User: The target is a thioredoxin, a thiol reductase from a Marinimicrobia bacterium.

Target: MITDHDSYTWFPKQYDAYHPDLNGFDSTNLKKISIKIFMGTWCHDSKREVPRLYKILDELYYDYENFEIIGLTKDKKGYFQDYATFGITNTPTFIFYRGDIEIGRIIEKPVGTLESHIQNILKGKL

Starting minibinder: DEELEEAIEILEFMYENAKRRGNSKPRLRKFYIMLATQVKEDEEYRERLREIYEKFKKELEEN

Backbone model:
């Protein structure tokens, strides 16, 4: 079995432990969605929410064509020279786009469960 | 250092998880993660991480 990795970092452990409730989740709009994730491995909220997001997207069979994870330093600077145009103040920040239009973002912690917050963004209720 | 090892382990997990779940090839086209440290700029560290990422991305696309 491939499950004997007790030496895993926090990422696989958080991923494996999270069991999102996707009953009734409408994934119809997900095909059109690009996602940018700003995180730091030094950040407790990033260590919790980023693996959870990845788990949710896997369970929804997201195709990851326009999916990016950008790591930031502790002073919230990154390698991308234009990172400042995204207005990142806290980590993690998950930004959801339809085409080139931002339709919502989740900053630090979701409102409710992560999957319900995402659903609300996709439905335009935020 | 610790941040490099964490980034490599995340990339390795994403690679192995994509293989295990059997996601369609078009859906696993591109991942990447890029980390920097506040304490030290290390171009070799960033280059190593990019190389590992591109290796995994290419292997997923070829399958």
């Amino acid at each position: 079995m491939i499950t004997d990795h007790d030496s895993y970092t926090w990422f696989p452990k958080q991923y494996d432990a999270y069991h999102p409730d996707l009953n009734g989740f409408d994934s119809t709009n997900l095909k059109k969605i690009s996602i940018k994730i700003f995180m730091g491995t030094w950040c407790h909220d990033s260590k919790r929410e980023v693996p959870r997001l990845y788990k949710i997207l896997d369970e929804l069979y997201y195709d990851y064509e326009n999916f990016e994870i950008i790591g930031l330093t502790k002073d919230k600077k990154g390698y991308f020279q234009d990172y400042a145009t995204f207005g990142i103040t806290n980590t993690p920040t998950f930004i959801f786009y339809r085409g080139d239009i931002e339709i919502g973002r989740i900053i630090e912690k979701p409102v409710g469960t992560l999957e319900s917050h995402i659903q609300n963004i996709l439905k335009g209720k935020l | 250092d610790e941040e490099l090892e964490e980034a490599i382990e995340i990339l390795e997990f994403m690679y192995e998880n994509a293989k295990r779940r059997g996601n369609s090839k078009p859906r696993l086209r591109k991942f990447y993660i890029m980390l920097a440290t506040q304490v030290k700029e290390d171009e070799e560290y960033r280059e190593r991480l990019r190389e590992i990422y591109e290796k995994f991305k290419k292997e997923l696309e070829e399958n």

Where is the site?

Model: The binder's first helix lies across target Trp10, Phe11, Tyr15 and Tyr54, beside acidic Asp58 and Glu59; its second reaches target Tyr79. All structures and outcomes here are predictions, untested by experiment.

User: Substitutions are always in the binder. Methionine 14 to isoleucine alters a first-helix contact with target Phe11, Tyr54 and Ile69; glutamate 5 to methionine and arginine 29 to lysine replace noncontacting residues. The effect?

Model: Improvement, predicted to be large; this becomes the template for subsequent designs. The pose shifts: Ile14 keeps target Phe11 and Tyr54, and binder Arg27 gains Tyr54. Isoleucine may fit better, though no substitution is isolated.

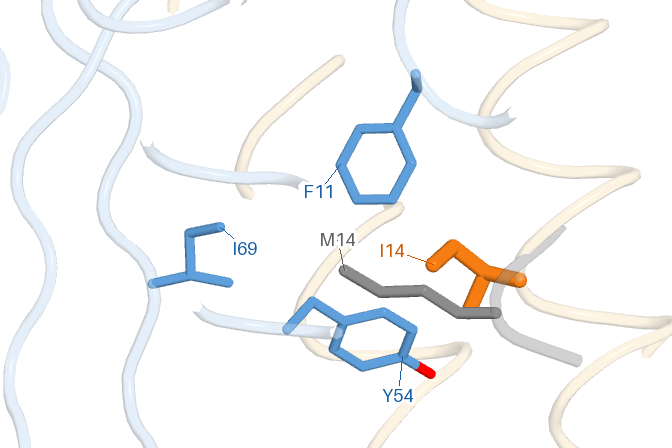
Methionine 14 to isoleucine, old side chain gray and new orange, with target Phe11, Tyr54 and Ile69 blue. These views use one predicted model apiece and draw its polar contacts as dashes; the text follows the consensus of the predictions, so the two can differ.

User: Classify phenylalanine 13 to tryptophan, against target Phe11, Pro12 and Tyr15, with lysine 40 to arginine and glutamate 41 to glutamine, by target Tyr79.

Model: Strongly affinity-reducing, as modelled. Trp13 adds target Tyr54, but Arg40 leaves Tyr79 and binder Asn17 loses its hydrogen bond to target Asp58, possibly through crowding.

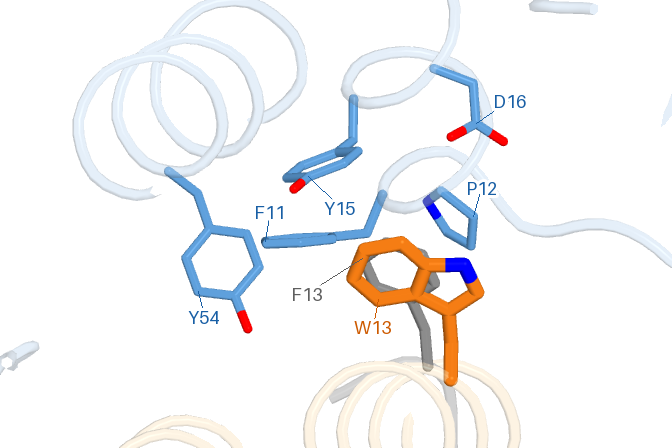
Phenylalanine 13 to tryptophan, with target Phe11, Tyr15 and Tyr54.

User: Is phenylalanine 13 to leucine tolerated alongside noncontacting glutamate 2 to alanine and arginine 27 to methionine? Arg27 salt-bridges target Asp58.

Model: No, predicted affinity falls sharply. No reliable pose emerges to explain why.

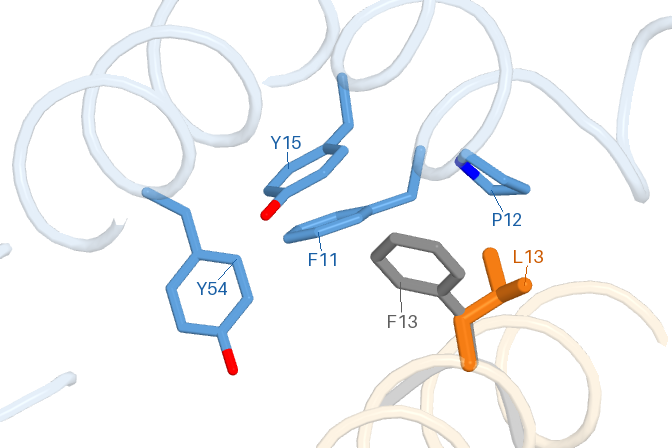
Phenylalanine 13 to leucine on the template's pose, with target Phe11 and Tyr15.

User: Label methionine 5 to phenylalanine, glutamate 9 to aspartate and phenylalanine 31 to leucine. Glu9 touches target Tyr8 and Thr9; second-helix Phe31 meets target Phe11, Tyr54, Phe67 and Ile69.

Model: A large predicted loss, with placement uncertain. Leucine may underfill that hydrophobic patch.

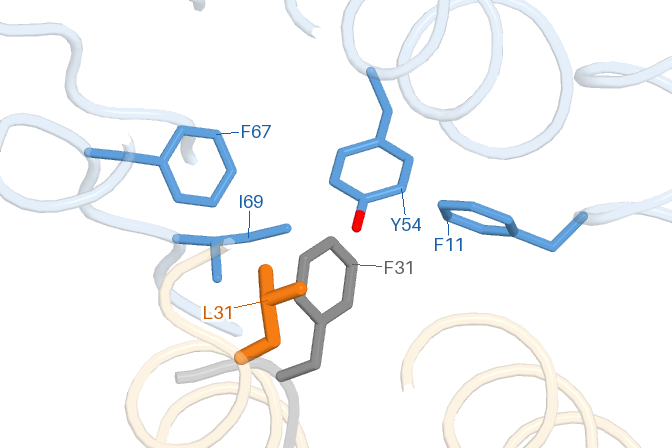
Phenylalanine 31 to leucine on the template's pose, with target Phe67 and Ile69.

User: How does recognition change with isoleucine 14 to glycine, lysine 30 to methionine and phenylalanine 31 to leucine? Lys30 hydrogen-bonds the target backbone at Tyr64 and Phe67.

Model: Predicted recognition worsens. Gly14 loses contact, Met30 packs without those bonds, and Leu31 misses target Phe67 and Ile69. Each could contribute.

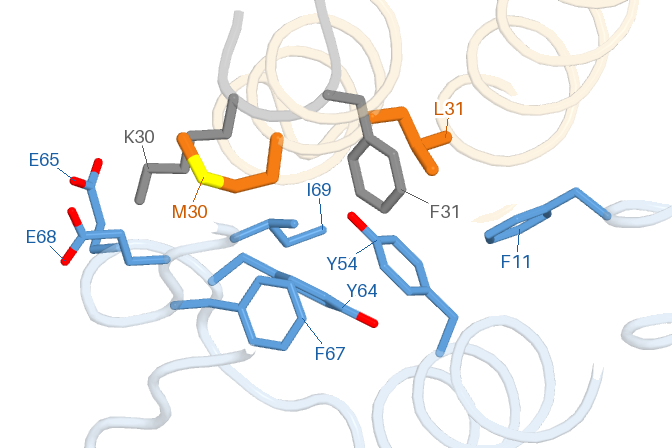
Lysine 30 to methionine and phenylalanine 31 to leucine, with target Tyr64, Phe67 and Ile69.

User: A verdict on phenylalanine 13 to isoleucine, noncontacting valine 39 to phenylalanine, and lysine 40 to valine, by target Tyr79?

Model: Decline, computed as steep. The pose is unresolved; isoleucine may replace a flat ring poorly.

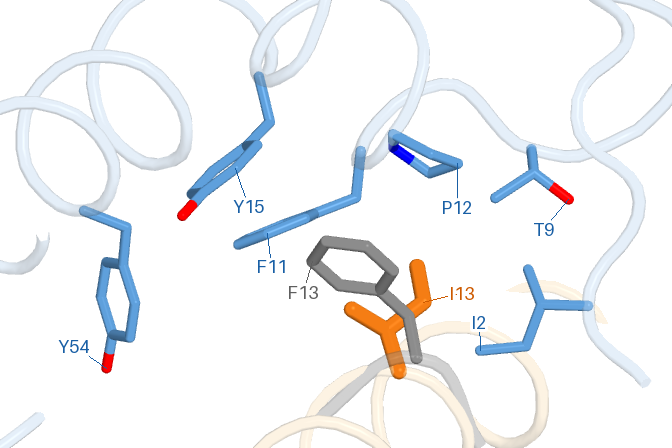
Phenylalanine 13 to isoleucine, with target Phe11, Pro12 and Tyr15.

User: Classify glutamate 9 to valine, arginine 27 to isoleucine and threonine 37 to phenylalanine. On the target, Glu9 touches Tyr8 and Thr9; Arg27, Tyr54, Asp58 and Tyr64; Thr37, Phe80.

Model: Affinity-enhancing in prediction, and the new template. Val9 adds target Pro12, Phe37 adds target Tyr79, and Ile27 nestles among target Tyr54, Tyr64 and Phe67. Nonpolar packing apparently outweighs the lost polar bonds.

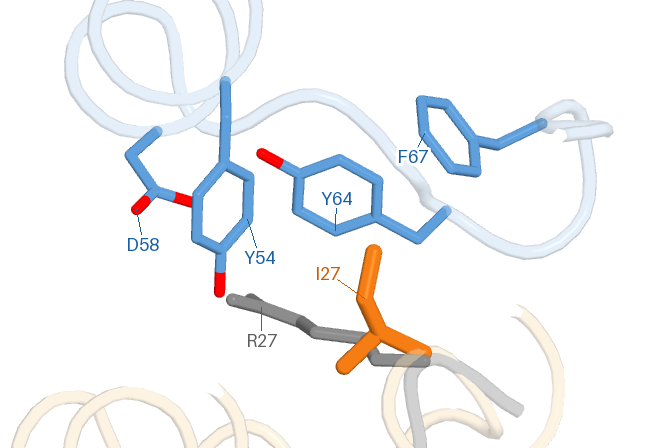
Arginine 27 to isoleucine, with target Tyr54, Asp58, Tyr64 and Phe67.

User: Is valine 9 to threonine tolerated, with glutamate 2 to proline and lysine 25 to proline? The latter two positions only graze the target.

Model: Yes, expected affinity is about unchanged; the template stays. Thr9 keeps target Tyr8, Thr9 and Pro12, probably because its shape resembles valine's.

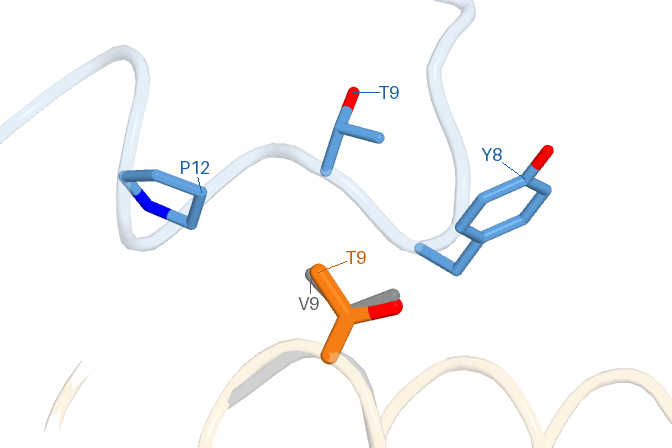
Valine 9 to threonine, with target Tyr8, Thr9 and Pro12.

User: Label glutamate 6 to lysine, isoleucine 14 to leucine and proline 26 to valine. Glu6 bonds with target Trp10, Thr41 and Lys47; Pro26 touches target Glu65.

Model: A predicted loss. Lys6 gives up those bonds and probably repels target Lys47, while Leu14 loses target Phe11.

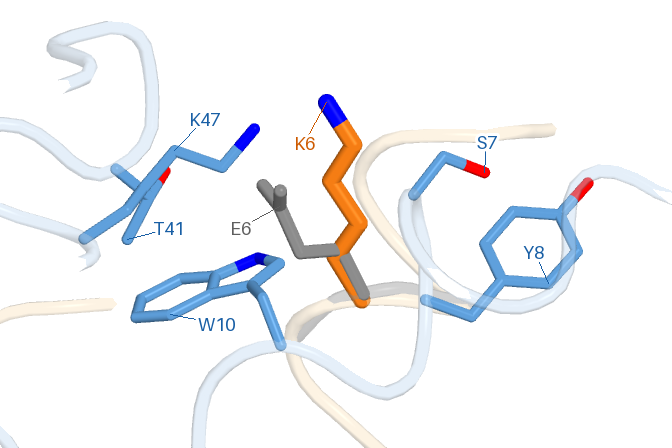
Glutamate 6 to lysine, with target Trp10, Thr41 and Lys47.

User: How does phenylalanine 13 to tyrosine alter recognition, with glutamate 3 to arginine and leucine 35 to methionine, both at marginal contacts?

Model: Modelled recognition is essentially unchanged, so the template stays. Tyr13 hydrogen-bonds target Asp16 and preserves the ring's packing, which likely matters more.

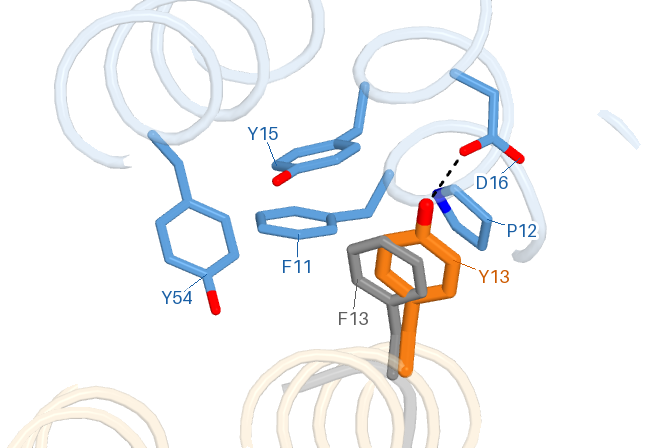
Phenylalanine 13 to tyrosine, with target Tyr15 and Asp16.

User: A verdict on phenylalanine 13 to arginine, noncontacting asparagine 23 to aspartate, and proline 26 to isoleucine, beside target Glu65?

Model: Decline, predicted to be severe, without a dependable pose. Charge probably suits the ring's nonpolar surroundings poorly.

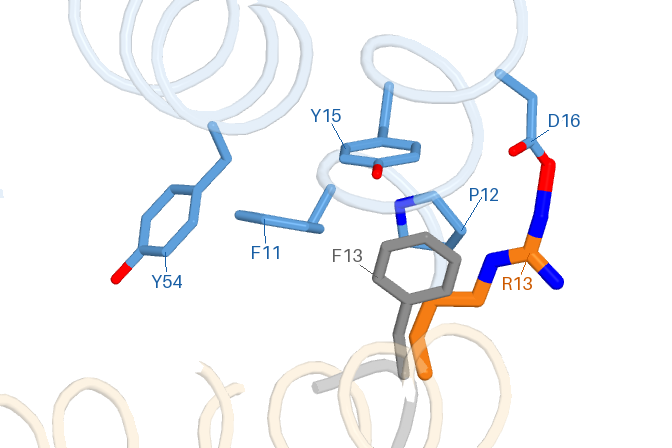
Phenylalanine 13 to arginine, with target Phe11, Pro12 and Tyr15.

User: Classify glutamate 3 to leucine, valine 9 to isoleucine and isoleucine 14 to glutamine. Ile14 rests against target Phe11 and Tyr54.

Model: Strongly affinity-reducing, by prediction. Placement is uncertain, but burying an amide there could be costly.

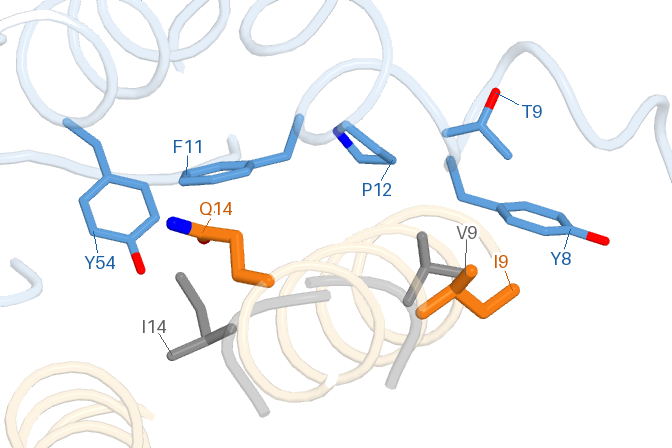
Valine 9 to isoleucine and isoleucine 14 to glutamine on the template's pose, with target Pro12, Phe11 and Tyr54.

User: Are phenylalanine 13 to methionine, methionine 34 to isoleucine and glutamine 38 to valine tolerated? Met34 covers target strand residues Met39, Ile69 and Gly71; Gln38 hydrogen-bonds target Thr41.

Model: No, computed affinity drops greatly. With three contacts altered and no trustworthy pose, the cause is unclear.

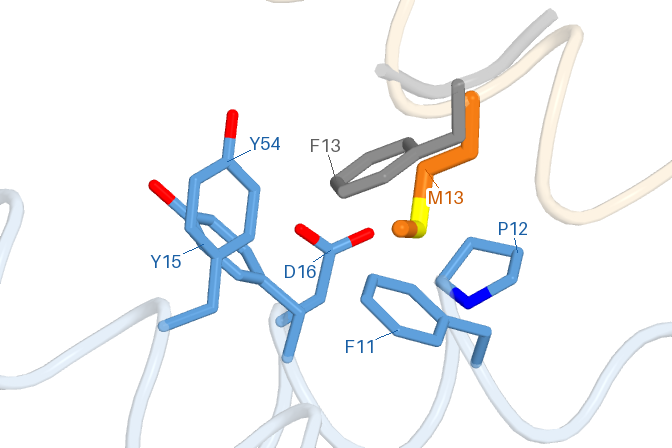
Phenylalanine 13 to methionine on the template's pose, with target Phe11 and Tyr15.

User: Label valine 9 to leucine, asparagine 17 to glutamate and methionine 34 to threonine. Asn17 hydrogen-bonds target Tyr54 and Asp58.

Model: A large modelled loss. The binder sits differently, with Glu17 on target Phe11 and Thr34 scarcely engaged. Repulsion from target Asp58 may contribute.

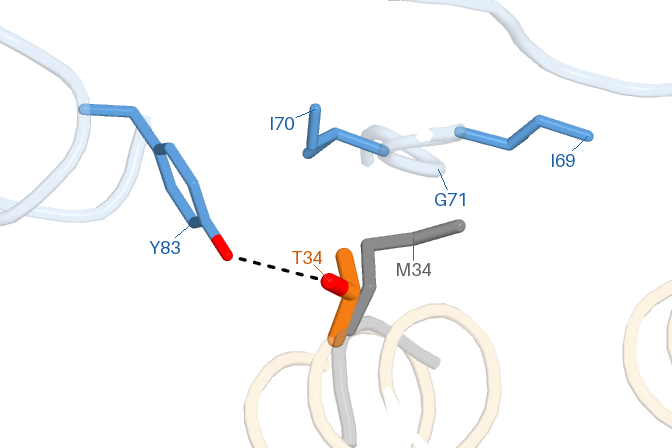
Methionine 34 to threonine, the template overlaid on the new pose, with target Ile69 and Tyr83.

User: How does recognition respond to glutamate 3 to arginine, isoleucine 14 to methionine and glutamine 38 to serine, in the loop by target Thr41?

Model: Predicted recognition worsens. Met14 keeps isoleucine's partners, but Ser38 disengages, presumably too short.

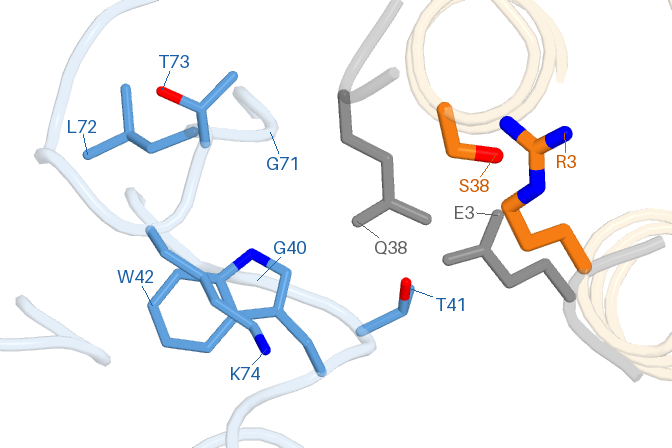
Glutamine 38 to serine and glutamate 3 to arginine, with target Thr41, Gly71 and Lys74.

User: A verdict on glutamate 6 to leucine, phenylalanine 13 to valine and phenylalanine 37 to asparagine? Phe37 touches target Tyr79 and Phe80.

Model: Decline, large in prediction, with no settled pose. Removing two rings and a salt bridge may explain it.

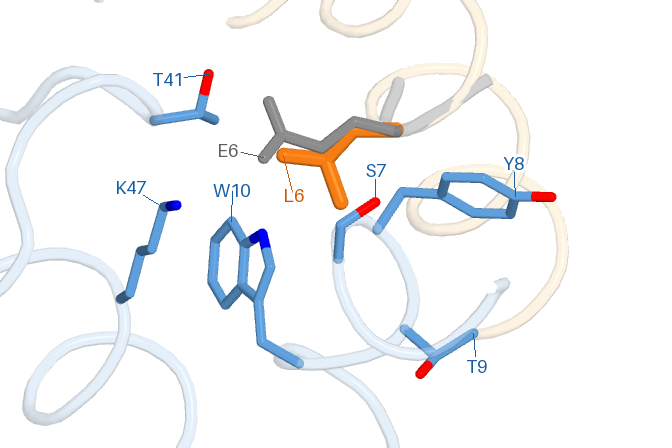
Glutamate 6 to leucine on the template's pose, with target Trp10 and Lys47.

User: Classify noncontacting asparagine 23 to glutamine, proline 26 to serine by target Glu65, and glutamine 38 to glutamate by target Thr41.

Model: Affinity-enhancing as modelled; this becomes the template. Gln23 hydrogen-bonds target Tyr54 and Asp58, Ser26 bonds target Glu65, and Glu38 trades target Thr41 for Gly71's backbone. These bonds plausibly outweigh contacts lost elsewhere.

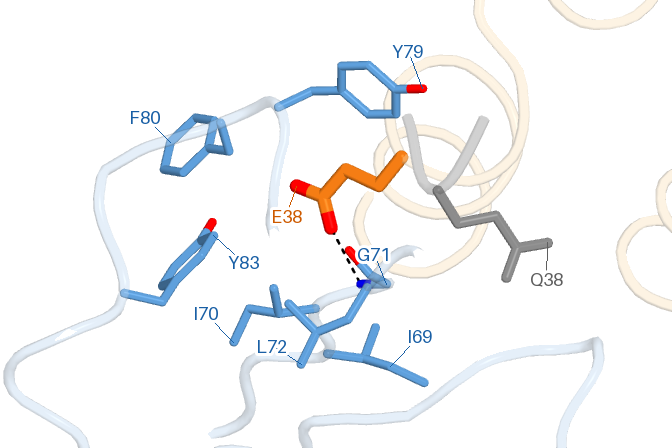
Glutamine 38 to glutamate, with target Ile70 and Gly71.

User: Are glutamate 2 to aspartate, serine 24 to isoleucine and methionine 34 to valine tolerated? Glu2 bonds target Ser7, Ser24 grazes target Glu65, and Met34 covers the strands.

Model: No, expected affinity falls steeply. The pose is uncertain; valine may lack methionine's reach.

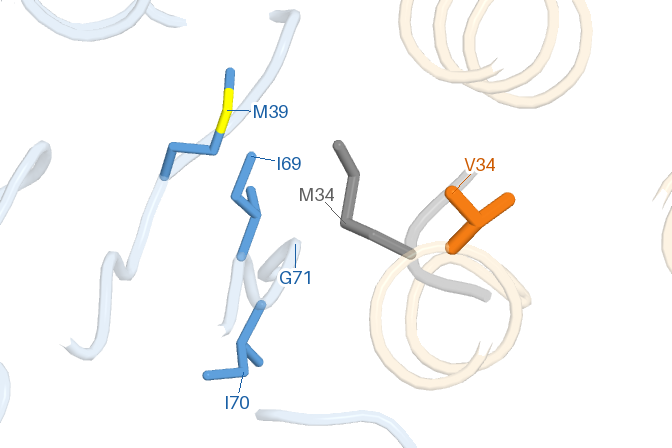
Methionine 34 to valine, with target Met39, Ile69, Ile70 and Gly71.

User: Which design is best overall?

Model: The last template, predicted to bind far better than the start. It carries Met5, Val9, Ile14, Gln23, Ser26, Ile27, Lys29, Phe37 and Glu38: DEELMEAIVILEFIYENAKRRGQSKSILKKFYIMLAFEVKEDEEYRERLREIYEKFKKELEEN

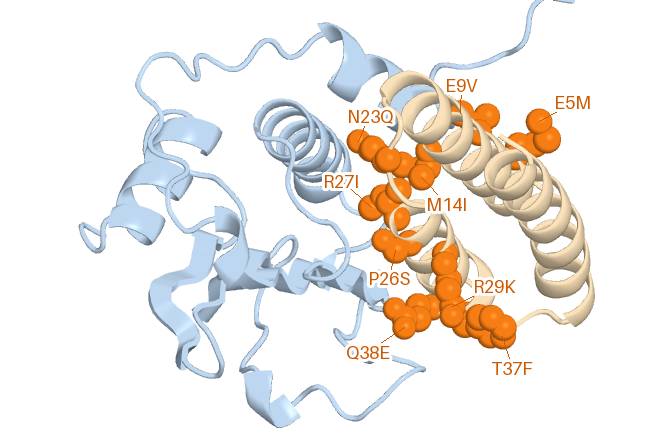
The final complex, target pale blue and binder pale orange, with substituted side chains as orange spheres.

User: What does this target want?

Model: Substitutions come in groups, so individual preferences are inferred. The predictions favor a hydrophobic core against target Phe11, Tyr15, Tyr54 and Phe67: phenylalanine or tyrosine at binder position 13, isoleucine at 14 and 27, and phenylalanine at 31. Valine or threonine suits position 9, and flexible Met34 reaches the target's strands.

Around that core, they favor hydrogen bonding from binder Glu6, Asn17, Gln23, Ser26, Lys30 and glutamate or glutamine at 38. They disfavor nonaromatic or oversized residues at 13, glycine or glutamine at 14, leucine at 31, shorter side chains at 34 and 38, positive charge near target Lys47, and negative charge near target Asp58.